# Fitting a minibinder to the strands and loops of yeast RPC8

This site on Saccharomyces cerevisiae DNA-directed RNA polymerase III subunit RPC8 mixes aromatic and aliphatic side chains with charges and exposed backbone. The chemical problem is to cover the greasy parts without stranding polar groups away from water. Every structure and binding outcome here comes from computation, not measurement.

Target: MFILSKIADLVRIPPDQFHRDTISAITHQLNNKFANKIIPNVGLCITIYDLLTVEEGQLKPGDGSSYINVTFRAVVFKPFLGEIVTGWISKCTAEGIKVSLLGIFDDIFIPQNMLFEGCYYTPEESAWIWPMDEETKLYFDVNEKIRFRIEREVFVDVKPKSPKERELEERAQLENEIEGKNEETPQNEKPPAYALLGSCQTDGMGLVSWWE

Starting binder and first baseline: GSFREIGGWYYIPLVIEDKIVVILTSKKGNIYEFKIDKKKLKAKLIYFSKGANEKEFEEAVKVLEKVLEKLKEEGELEYEIIDIDVQAFLENQ

Predicted starting complex, target first:
């Protein structure tokens, strides 16, 4: 599920960080930039692990910041294709099953055509059912542990937001929390930058409890 | 790779060379990430969910201490961790 990735970056050290030693200032900026964020075509960055190379910093005229070329390793969430993963069912729809890794990564989907042969959806119960035999129906219950195989990863090219746009979103979200509003942002406005597709088609897949 | 359970919380210990990254998930689904340096015998909070409050954070530190004790019992830590740096939480309250 997790790997060490080698990454090169040009780190900007603002003047208010000059009181730190160089390694601490670089690490602070790298964590601010990358920790718990999607790195395009790499995966979800968890944290900076260590620094490998640190070049000499250069002051940029008119900016007052120091710019330093670095290479570093990061702990990255990036399951490999074919990996068997356990998560929790967060939602069942006619299109398939959404799976959560308890806030670490929640953009996991098992499409209807990637379930066991014979699986069907009942709108009345909002549930997927595997009719394993004539007398046995097994339910994909929300909040249960599900074991699935990673079939595909999808990176979407999402335009970076300007600092002003990020401030507006953070302020709006904070205002909703202060006012006691609990409005969810529609998921259609913001497709995930990194998503996983899974399957439950072989023995041992599906709910963990079915195989205990 | 699997979630482990302790005290009604879930955790993943990532043992990588001389460091351990512990990811905690609270009962409310909030995330806390600690980086443990096995040589310096120190832990540092490196990330937490924006909605975390002080009471839950105090619980997260206690859960981390139990996780560290369990990791020591399992042989992933040779020595007791002597310092837990939580400055990231204090600065972002």
């Amino acid at each position: 599920m997790f790997i060490l990735s080698k990454i090169a970056d040009l780190v900007r050290i603002p003047p208010d960080q000059f009181h730190r030693d160089t390694i601490s200032a670089i690490t602070h900026q790298l964590n601010n930039k990358f920790a718990n964020k999607i790195i395009p075509n790499v995966g979800l960055c968890i944290t900076i692990y260590d620094l490998l190379t640190v070049e000499e910093g250069q002051l940029k005229p008119g900016d007052g910041s120091s710019y330093i070329n670095v290479t570093f390793r990061a702990v990255v969430f990036k399951p490999f294709l074919g990996e068997i993963v356990t998560g929790w069912i967060s939602k069942c729809t006619a299109e398939g099953i959404k799976v959560s890794l308890l806030g670490i990564f929640d953009d996991i989907f098992i499409p209807q055509n990637m379930l066991f042969e014979g699986c069907y959806y009942t709108p009345e119960e909002s549930a997927w059912i595997w009719p394993m035999d004539e007398e046995t129906k097994l339910y994909f219950d929300v909040n249960e542990k599900i074991r699935f195989r990673i079939e595909r990863e999808v990176f979407v090219d999402v335009k970076p937001k300007s600092p002003k746009e990020r401030e507006l979103e953070e302020r709006a979200q904070l205002e909703n929390e202060i006012e006691g509003k609990n409005e969810e942002t529609p998921q259609n406005e913001k497709p995930p930058a990194y998503a996983l597709l899974g399957s439950c088609q072989t023995d041992g897949m599906g709910l963990v409890s079915w195989w205990e | 790779g699997s979630f482990r359970e302790i005290g009604g919380w879930y955790y993943i210990p990532l043992v990588i060379e001389d460091k351990i990254v512990v990811i905690l998930t609270s009962k409310k689904g909030n995330i806390y990430e600690f980086k443990i340096d096995k040589k310096k015998l120190k832990a540092k909070l490196i990330y937490f969910s924006k909605g975390a409050n002080e009471k839950e954070f105090e619980e997260a530190v206690k859960v981390l201490e139990k996780v560290l004790e369990k990791l020591k019992e399992e042989g992933e830590l040779e020595y007791e961790i002597i310092d837990i740096d939580v400055q990231a939480f204090l600065e972002n309250q």

Residues belong to the 93-residue binder unless marked as the target's.

## Step 1: p.Glu17Gln

Loop residue Glu17 forms a salt bridge with target Arg73, close to the like charge of target Asp50. Consider the neutral amide: relative to the baseline, predicted affinity is greatly lowered. No reliable binding mode emerges, so the charge may matter, but its role is unclear.

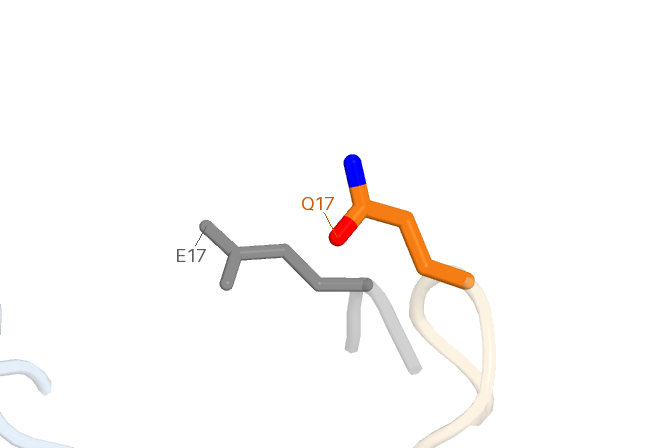
p.Glu17Gln, old binder overlaid on the new pose, with the old side chain gray, the new orange, and no target residue (otherwise blue) near enough to draw. In every panel, a dashed line is a polar contact in that particular model; the text follows the consensus of the predictions, so the two can differ.

## Step 2: p.Leu14Asp + p.Val21Leu

Leu14 on strand 2 rests against target Phe2, and Val21 on strand 3 against target Thr47. After both mutations, computed affinity is far lower. The binder cannot be placed confidently. A carboxylate beside a phenyl ring is plausibly costly, though Leu21 may contribute.

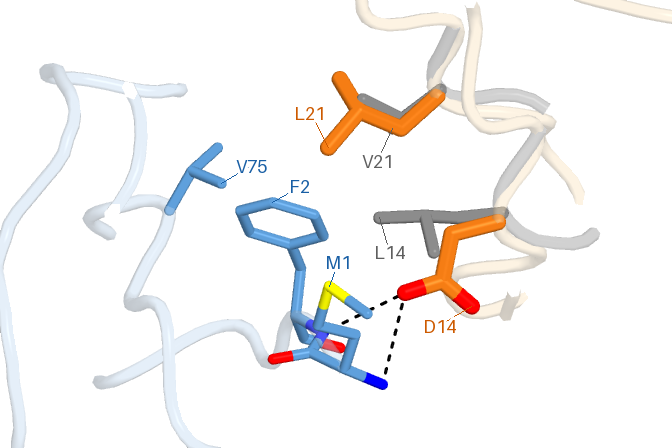
p.Leu14Asp + p.Val21Leu, old binder overlaid on the new pose, with target Met1, Phe2 and Val75.

## Step 3: p.Ile12Thr + p.Lys35Leu

Ile12 on strand 2 contacts target Phe2. Lys35 on strand 4 lies against target Tyr49 and hydrogen-bonds to the target backbone at Ile48 and Tyr49. The way I see it, the pair is a large predicted gain for binding, and it becomes the baseline. Thr12 only grazes target Ile104, and Leu35 target Thr47 and Ile48, while Lys19 gains a hydrogen bond to target Tyr49's backbone. The sheet may settle better, but neither mutation can be credited alone.

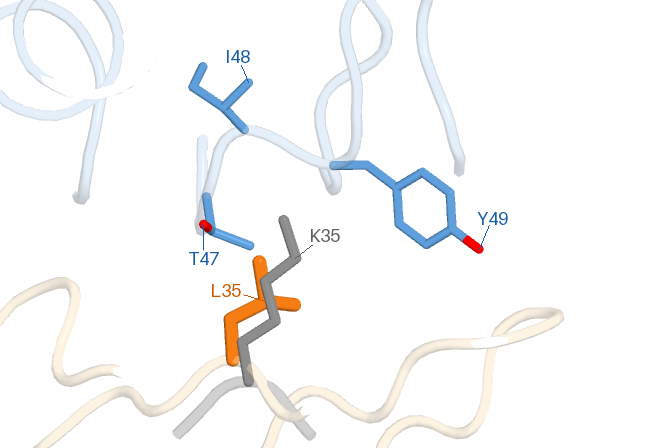
p.Lys35Leu beside target Thr47, Ile48 and Tyr49.

## Step 4: p.Leu14Ile

Leu14 leans on target Phe2. With its isomer in place, binding holds about steady, per model. Ile14 keeps that contact, suggesting either aliphatic shape suits the ring. The baseline stays.

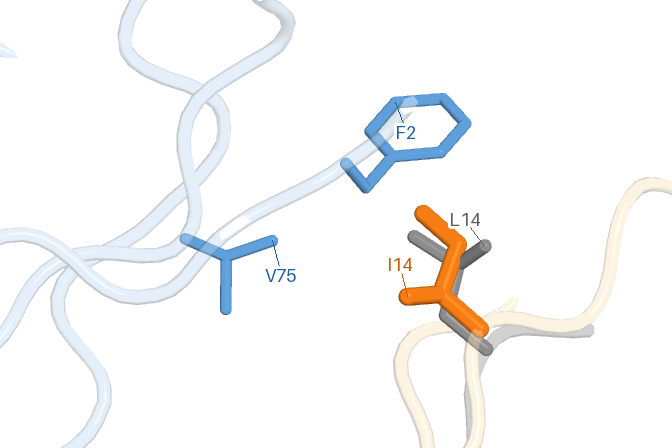
p.Leu14Ile with target Phe2 and Val75.

## Step 5: p.Ile16Phe + p.Ile46Thr

Loop residue Ile16 touches target Leu4, Tyr49 and Val75, and its backbone hydrogen-bonds to that tyrosine. Binder Ile46 on strand 5 meets target Asn31 and Thr47. Adding both mutations should make binding little different, and neither is kept. Phe16 covers the same patch without the hydrogen bond, while Thr46 gains one to target Thr47, perhaps an even trade.

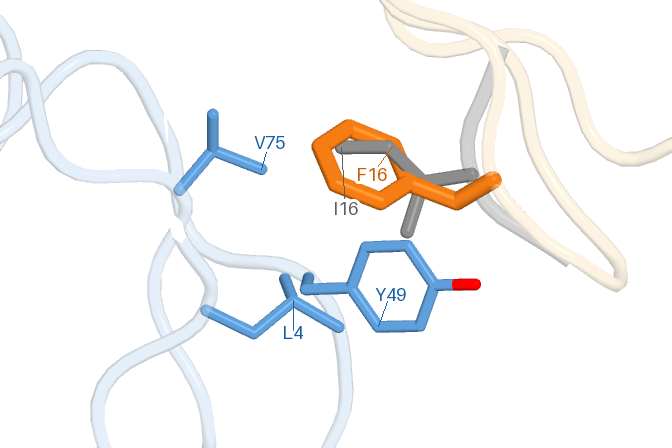
p.Ile16Phe among target Leu4, Tyr49 and Val75.

## Step 6: p.Glu17Met + p.Tyr47Leu

Glu17 pairs with target Arg73, while Tyr47 on strand 5 contacts and hydrogen-bonds to target Asn36. Consider both replacements: modelled affinity is sharply lowered. Met17 lies against target Tyr49, and Leu47 against target Ala35 and Asn36. Nonpolar contact apparently cannot replace the polar pairings, though either mutation could be responsible.

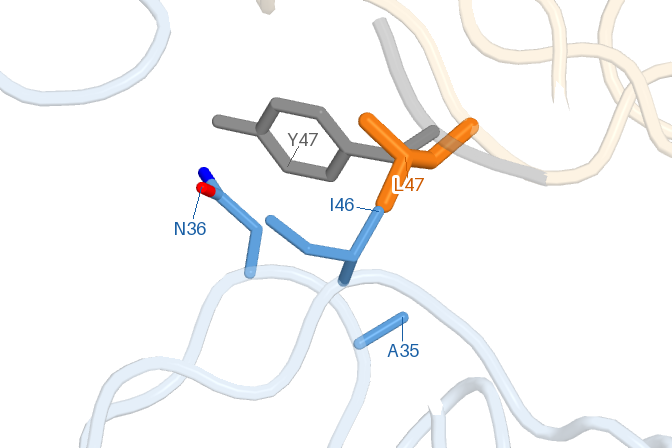
p.Tyr47Leu near target Ala35, Asn36 and Ile46.

## Step 7: p.Thr12Ile + p.Asp18Glu + p.Thr25Val + p.Tyr47Phe

Thr12 brushes target Ile104. Hydrogen bonds link loop residue Asp18 to target Tyr49, Thr25 on strand 3 to target Leu102's backbone, and Tyr47 to target Asn36. After these mutations, expected affinity is much lower. Ile12 reaches target Phe2 and Val25 adds target Ile104, but those hydrogen bonds vanish. Their combined loss may outweigh the extra packing.

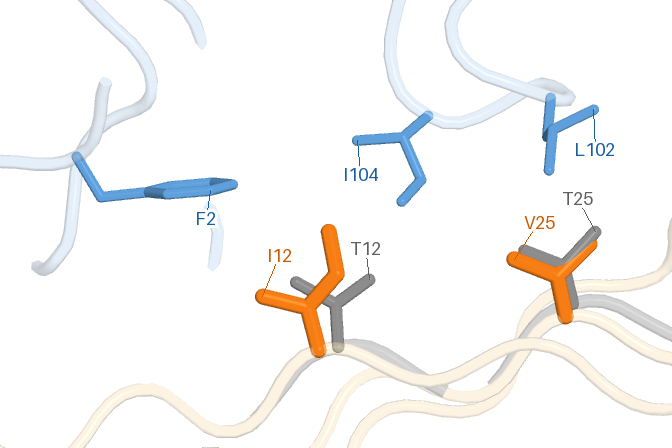
p.Thr25Val + p.Thr12Ile with target Phe2, Leu102 and Ile104.

## Step 8: p.Ile16Phe

Ile16 sits against target Leu4, Tyr49 and Val75. As I read it, this mutation alone is a slight predicted gain, and it joins the baseline. The larger ring probably fills the same hydrophobic patch better, offsetting losses that include its backbone hydrogen bond and Glu17's salt bridge.

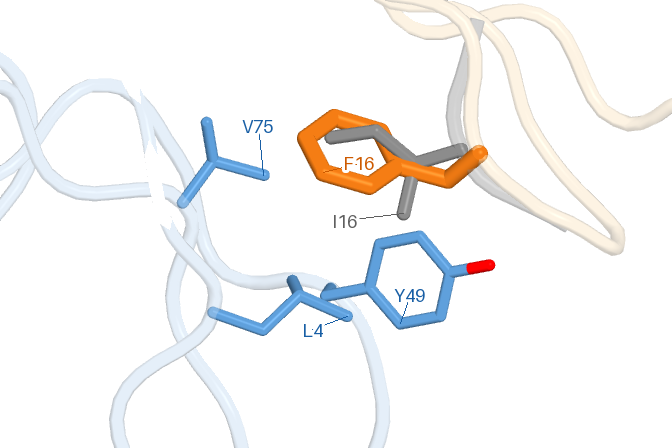
p.Ile16Phe facing target Leu4, Tyr49 and Val75.

## Step 9: p.Leu14Ile

Leu14 still contacts target Phe2. When isoleucine is tried alongside Phe16, modelled binding holds roughly steady. Ile14 keeps the contact and Ile23 regains that same ring, so branching again seems unimportant. Leu14 remains.

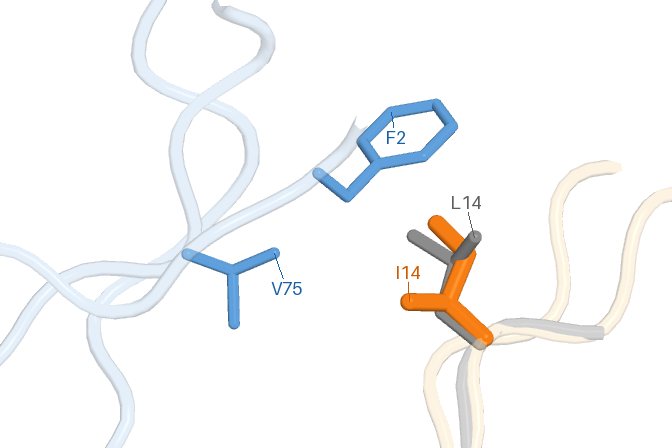
p.Leu14Ile beside target Phe2 and Val75.

## Step 10: p.Gly1Ile + p.Lys19Leu + p.Glu33Ile + p.Tyr47Ala

Gly1 skims target Met1, and Glu33 on strand 4 skims target Asn36 and Ile46. Lys19 hydrogen-bonds to target Tyr49's backbone, and Tyr47 to target Asn36. Adding this set is expected to make binding far weaker. Ile1 meets target Met1 and Phe2, and Ile33 target Ile46, but those hydrogen bonds disappear, Ala47 loses steady contact, and Phe16 leaves target Tyr49 and Val75. Removing polar anchors may let the binder slip.

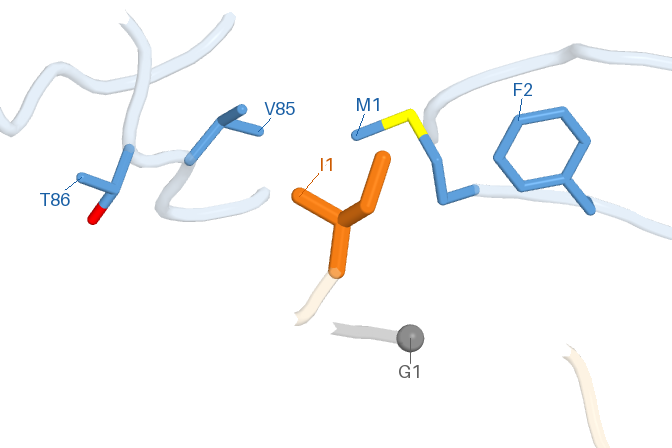
p.Gly1Ile near target Met1, Phe2, Val85 and Thr86.

## Step 11: p.Phe3Tyr + p.Thr12Trp + p.Asp18Ile + p.Glu33Asp

Loop residue Phe3 covers target Trp88, Leu101 and Leu102, and Thr12 meets target Ile104. Asp18's backbone hydrogen-bonds to target Tyr49, while Glu33 grazes target Asn36 and Ile46. Consider all four mutations: predicted affinity is steeply lowered. The binder docks differently, with Tyr3, Trp12 and Asp33 disengaged and Ile18 against target Met1, Phe2, Phe77, Leu101 and Leu102. Added bulk or a newly greasy loop could explain the move.

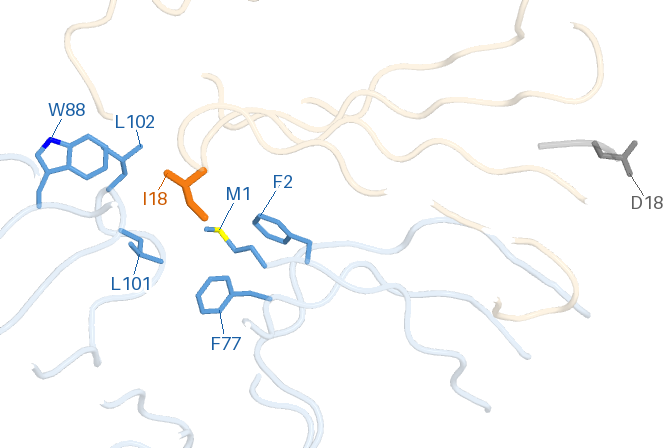
p.Asp18Ile, old binder overlaid on the new pose, with target Met1, Phe2, Phe77, Trp88, Leu101 and Leu102.

## Step 12: p.Ile31Leu + p.Ile46Phe

Ile31 on strand 4 touches target Gly103, and binder Ile46 touches target Asn31 and Thr47. After both mutations, computed affinity is about the same, and the baseline stands. Leu31 adds target Ile104. Phe46 contacts target Ile46 and Thr47, its backbone hydrogen-bonding to target Asn31. Both positions seem accommodating.

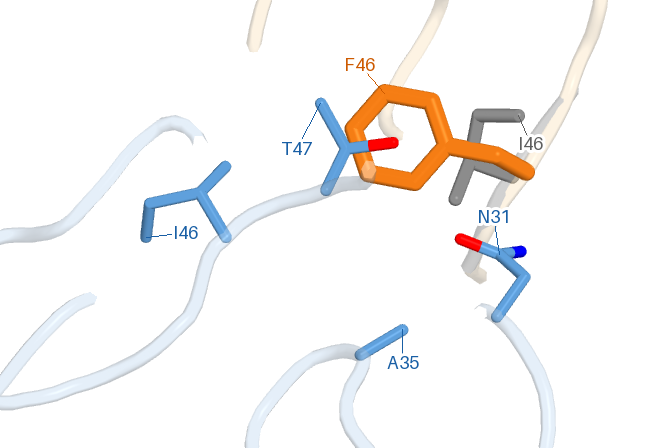
p.Ile46Phe with target Asn31, Ala35, Ile46 and Thr47.

## Step 13: p.Asp18Glu + p.Glu33Asn + p.Asn53Ser + p.Glu76Lys

Asp18 bonds through its backbone to target Tyr49, and Glu33 brushes target Asn36 and Ile46. Loop residues Asn53 and Glu76 make no lasting target contact. To my eye, the set is a predicted gain for binding, and all four enter the baseline. Glu18 keeps the backbone bond, Asn33 grazes target Ile46, and Ile23 picks up target Phe2 and Ile46. Closer seating or reduced negative charge may help; the mutated residues' own contacts explain little.

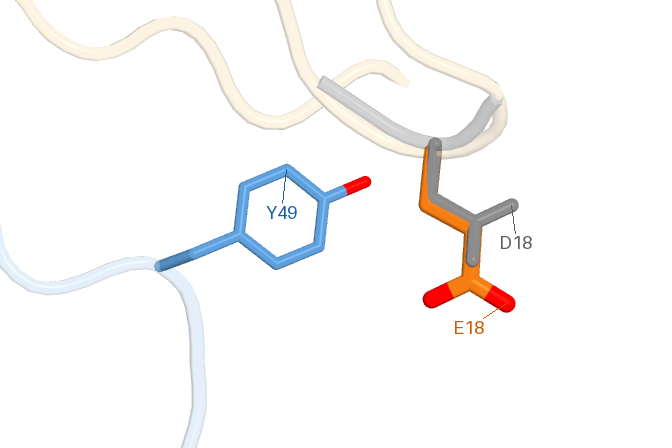
p.Asp18Glu beside target Tyr49.

## Step 14: p.Leu14Ile + p.Thr25Val + p.Tyr32Trp + p.Leu41Gly

Leu14 contacts target Phe2, and Thr25 hydrogen-bonds to target Leu102's backbone. Strand residues Tyr32 and Leu41 lack stable target contacts. With these mutations tried, binding holds about steady, per model, and none is retained. Ile14 keeps its partner, while Val25 lies against target Leu102 and Ile104, suggesting threonine's hydroxyl is dispensable.

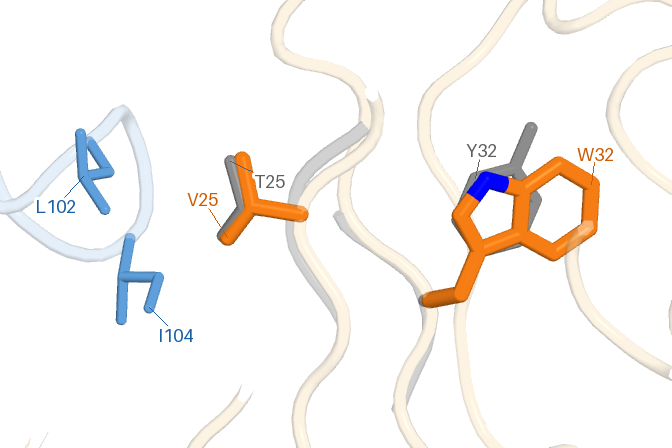
p.Thr25Val + p.Tyr32Trp with target Leu102 and Ile104.

## Step 15: p.Ile46Thr

Binder Ile46 rests on target Asn31 and Thr47. Adding threonine should leave predicted binding essentially unchanged, so isoleucine stays. Thr46 keeps both partners and hydrogen-bonds to target Thr47, perhaps just repaying the cost of taking its hydroxyl out of water.

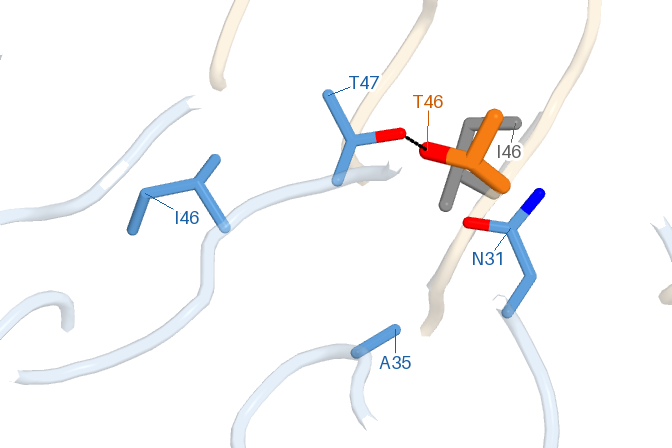
p.Ile46Thr near target Asn31, Ala35, Ile46 and Thr47.

## Step 16: p.Ser2Glu

Ser2, in the N-terminal loop, has no consistent target partner. Consider glutamate here: expected affinity is neither noticeably raised nor lowered, and the baseline holds. Glu2 touches target Met1 but approaches target Glu83, so packing and repulsion may cancel.

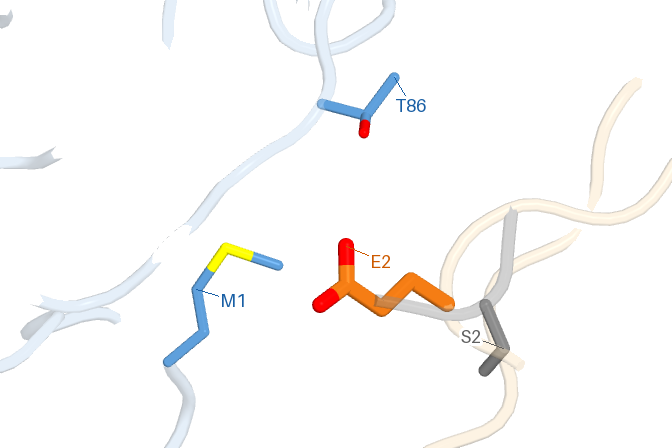
p.Ser2Glu with target Met1 and Thr86.

## Step 17: p.Phe16Ile + p.Thr25Leu

Phe16 covers target Leu4, Tyr49 and Val75, while Thr25 touches and hydrogen-bonds to target Leu102. After the pair, modelled affinity is far lower. Ile16 misses target Val75, Leu25 contacts target Leu102 and Ile104, and Phe3 loses target Leu101 and Leu102. Since position 16 mattered only slightly in step 8 and Val25 is tolerated, Leu25's bulk is the likelier, though unisolated, cause.

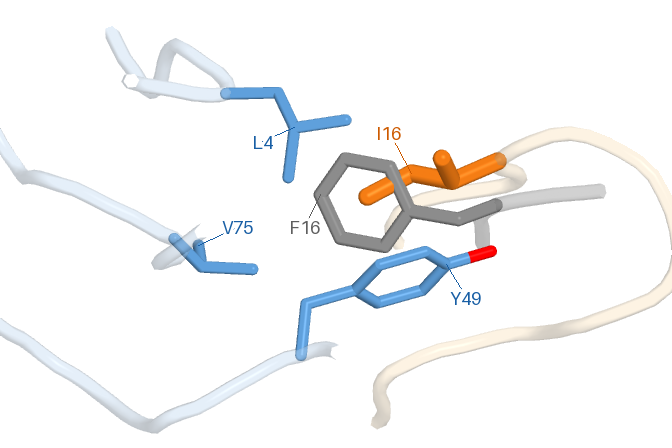
p.Phe16Ile among target Leu4, Tyr49 and Val75.

## Step 18: p.Tyr10Ile

Tyr10 on strand 2 spans target Trp88 and Leu102. The way I see it, this is a predicted non-event for binding, and tyrosine stays. Ile10 retains only target Leu102, suggesting this position's tryptophan contact contributes little.

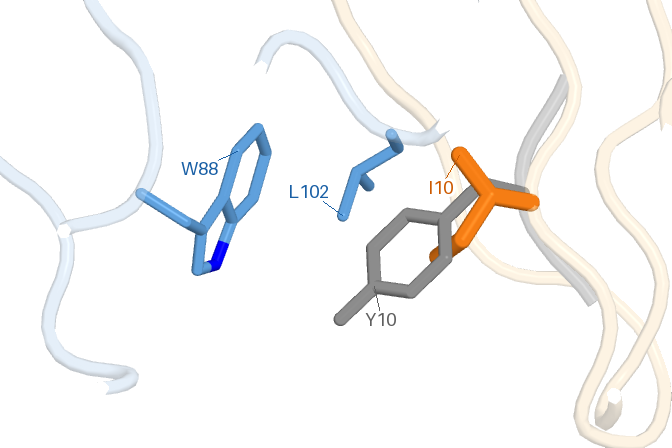
p.Tyr10Ile beside target Trp88 and Leu102.

## Step 19: p.Glu17Tyr + p.Glu18Met + p.Val21Ser + p.Ile31Leu

Glu17 grazes target Tyr49, to which Glu18's backbone hydrogen-bonds. Val21 contacts target Val75, and Ile31 target Gly103. Adding these mutations is predicted to make binding much weaker. Tyr17 and Met18 preserve the loop's contacts and Leu31 adds target Ile104, but Ser21 merely skims target Ile46 and Thr47, and Ile23 loses target Phe2. Lost acidity or a polar residue amid hydrophobic packing could be responsible.

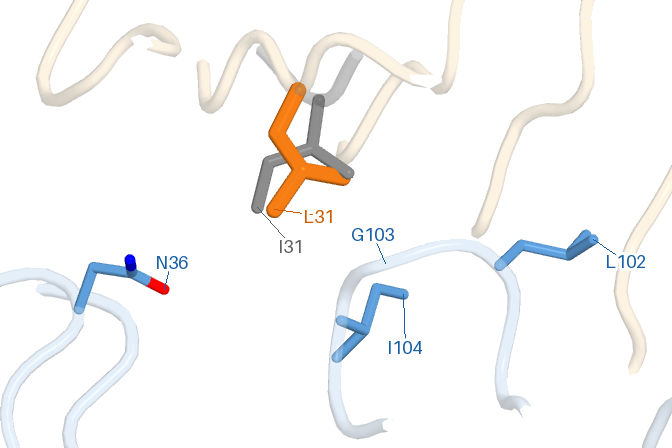
p.Ile31Leu with target Asn36, Leu102, Gly103 and Ile104.

## The resulting design and what RPC8 wants

The best design carries the mutations of steps 3, 8 and 13, and its predicted binding is far better than the start's.

Final binder: GSFREIGGWYYTPLVFEEKIVVILTSKKGNIYNFLIDKKKLKAKLIYFSKGASEKEFEEAVKVLEKVLEKLKEEGKLEYEIIDIDVQAFLENQ

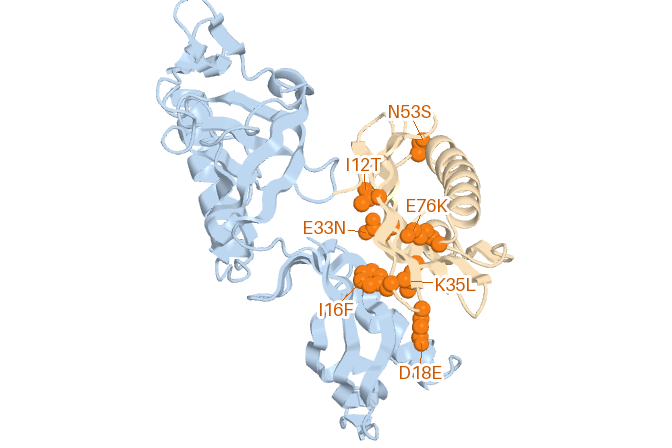
The final complex, with the target pale blue, the binder pale orange, and side chains that differ from the start as orange spheres.

The predictions favor a hydrophobic face: phenylalanine at 16 against target Leu4, Tyr49 and Val75, leucine or isoleucine at 14 against target Phe2, and aliphatic Val21 and Ile23 alongside. Phe3 covers the patch around target Trp88, and a compact threonine or valine at 25 fits beside target Leu102. Thr12 and Leu35 are favored as a pair, while positions 10, 31 and 46 tolerate the alternatives tried.

Around that face, the predictions favor keeping Lys19 on target Tyr49's backbone, Tyr47 on target Asn36 and an acid at 18, although this evidence comes from combined mutations. Glu17 also appears worth keeping, even without a persistent salt bridge. With the same caution about combinations, they disfavor an acid at 14, bulk at 12 or 25, and trading several polar contacts at once for more hydrophobic surface.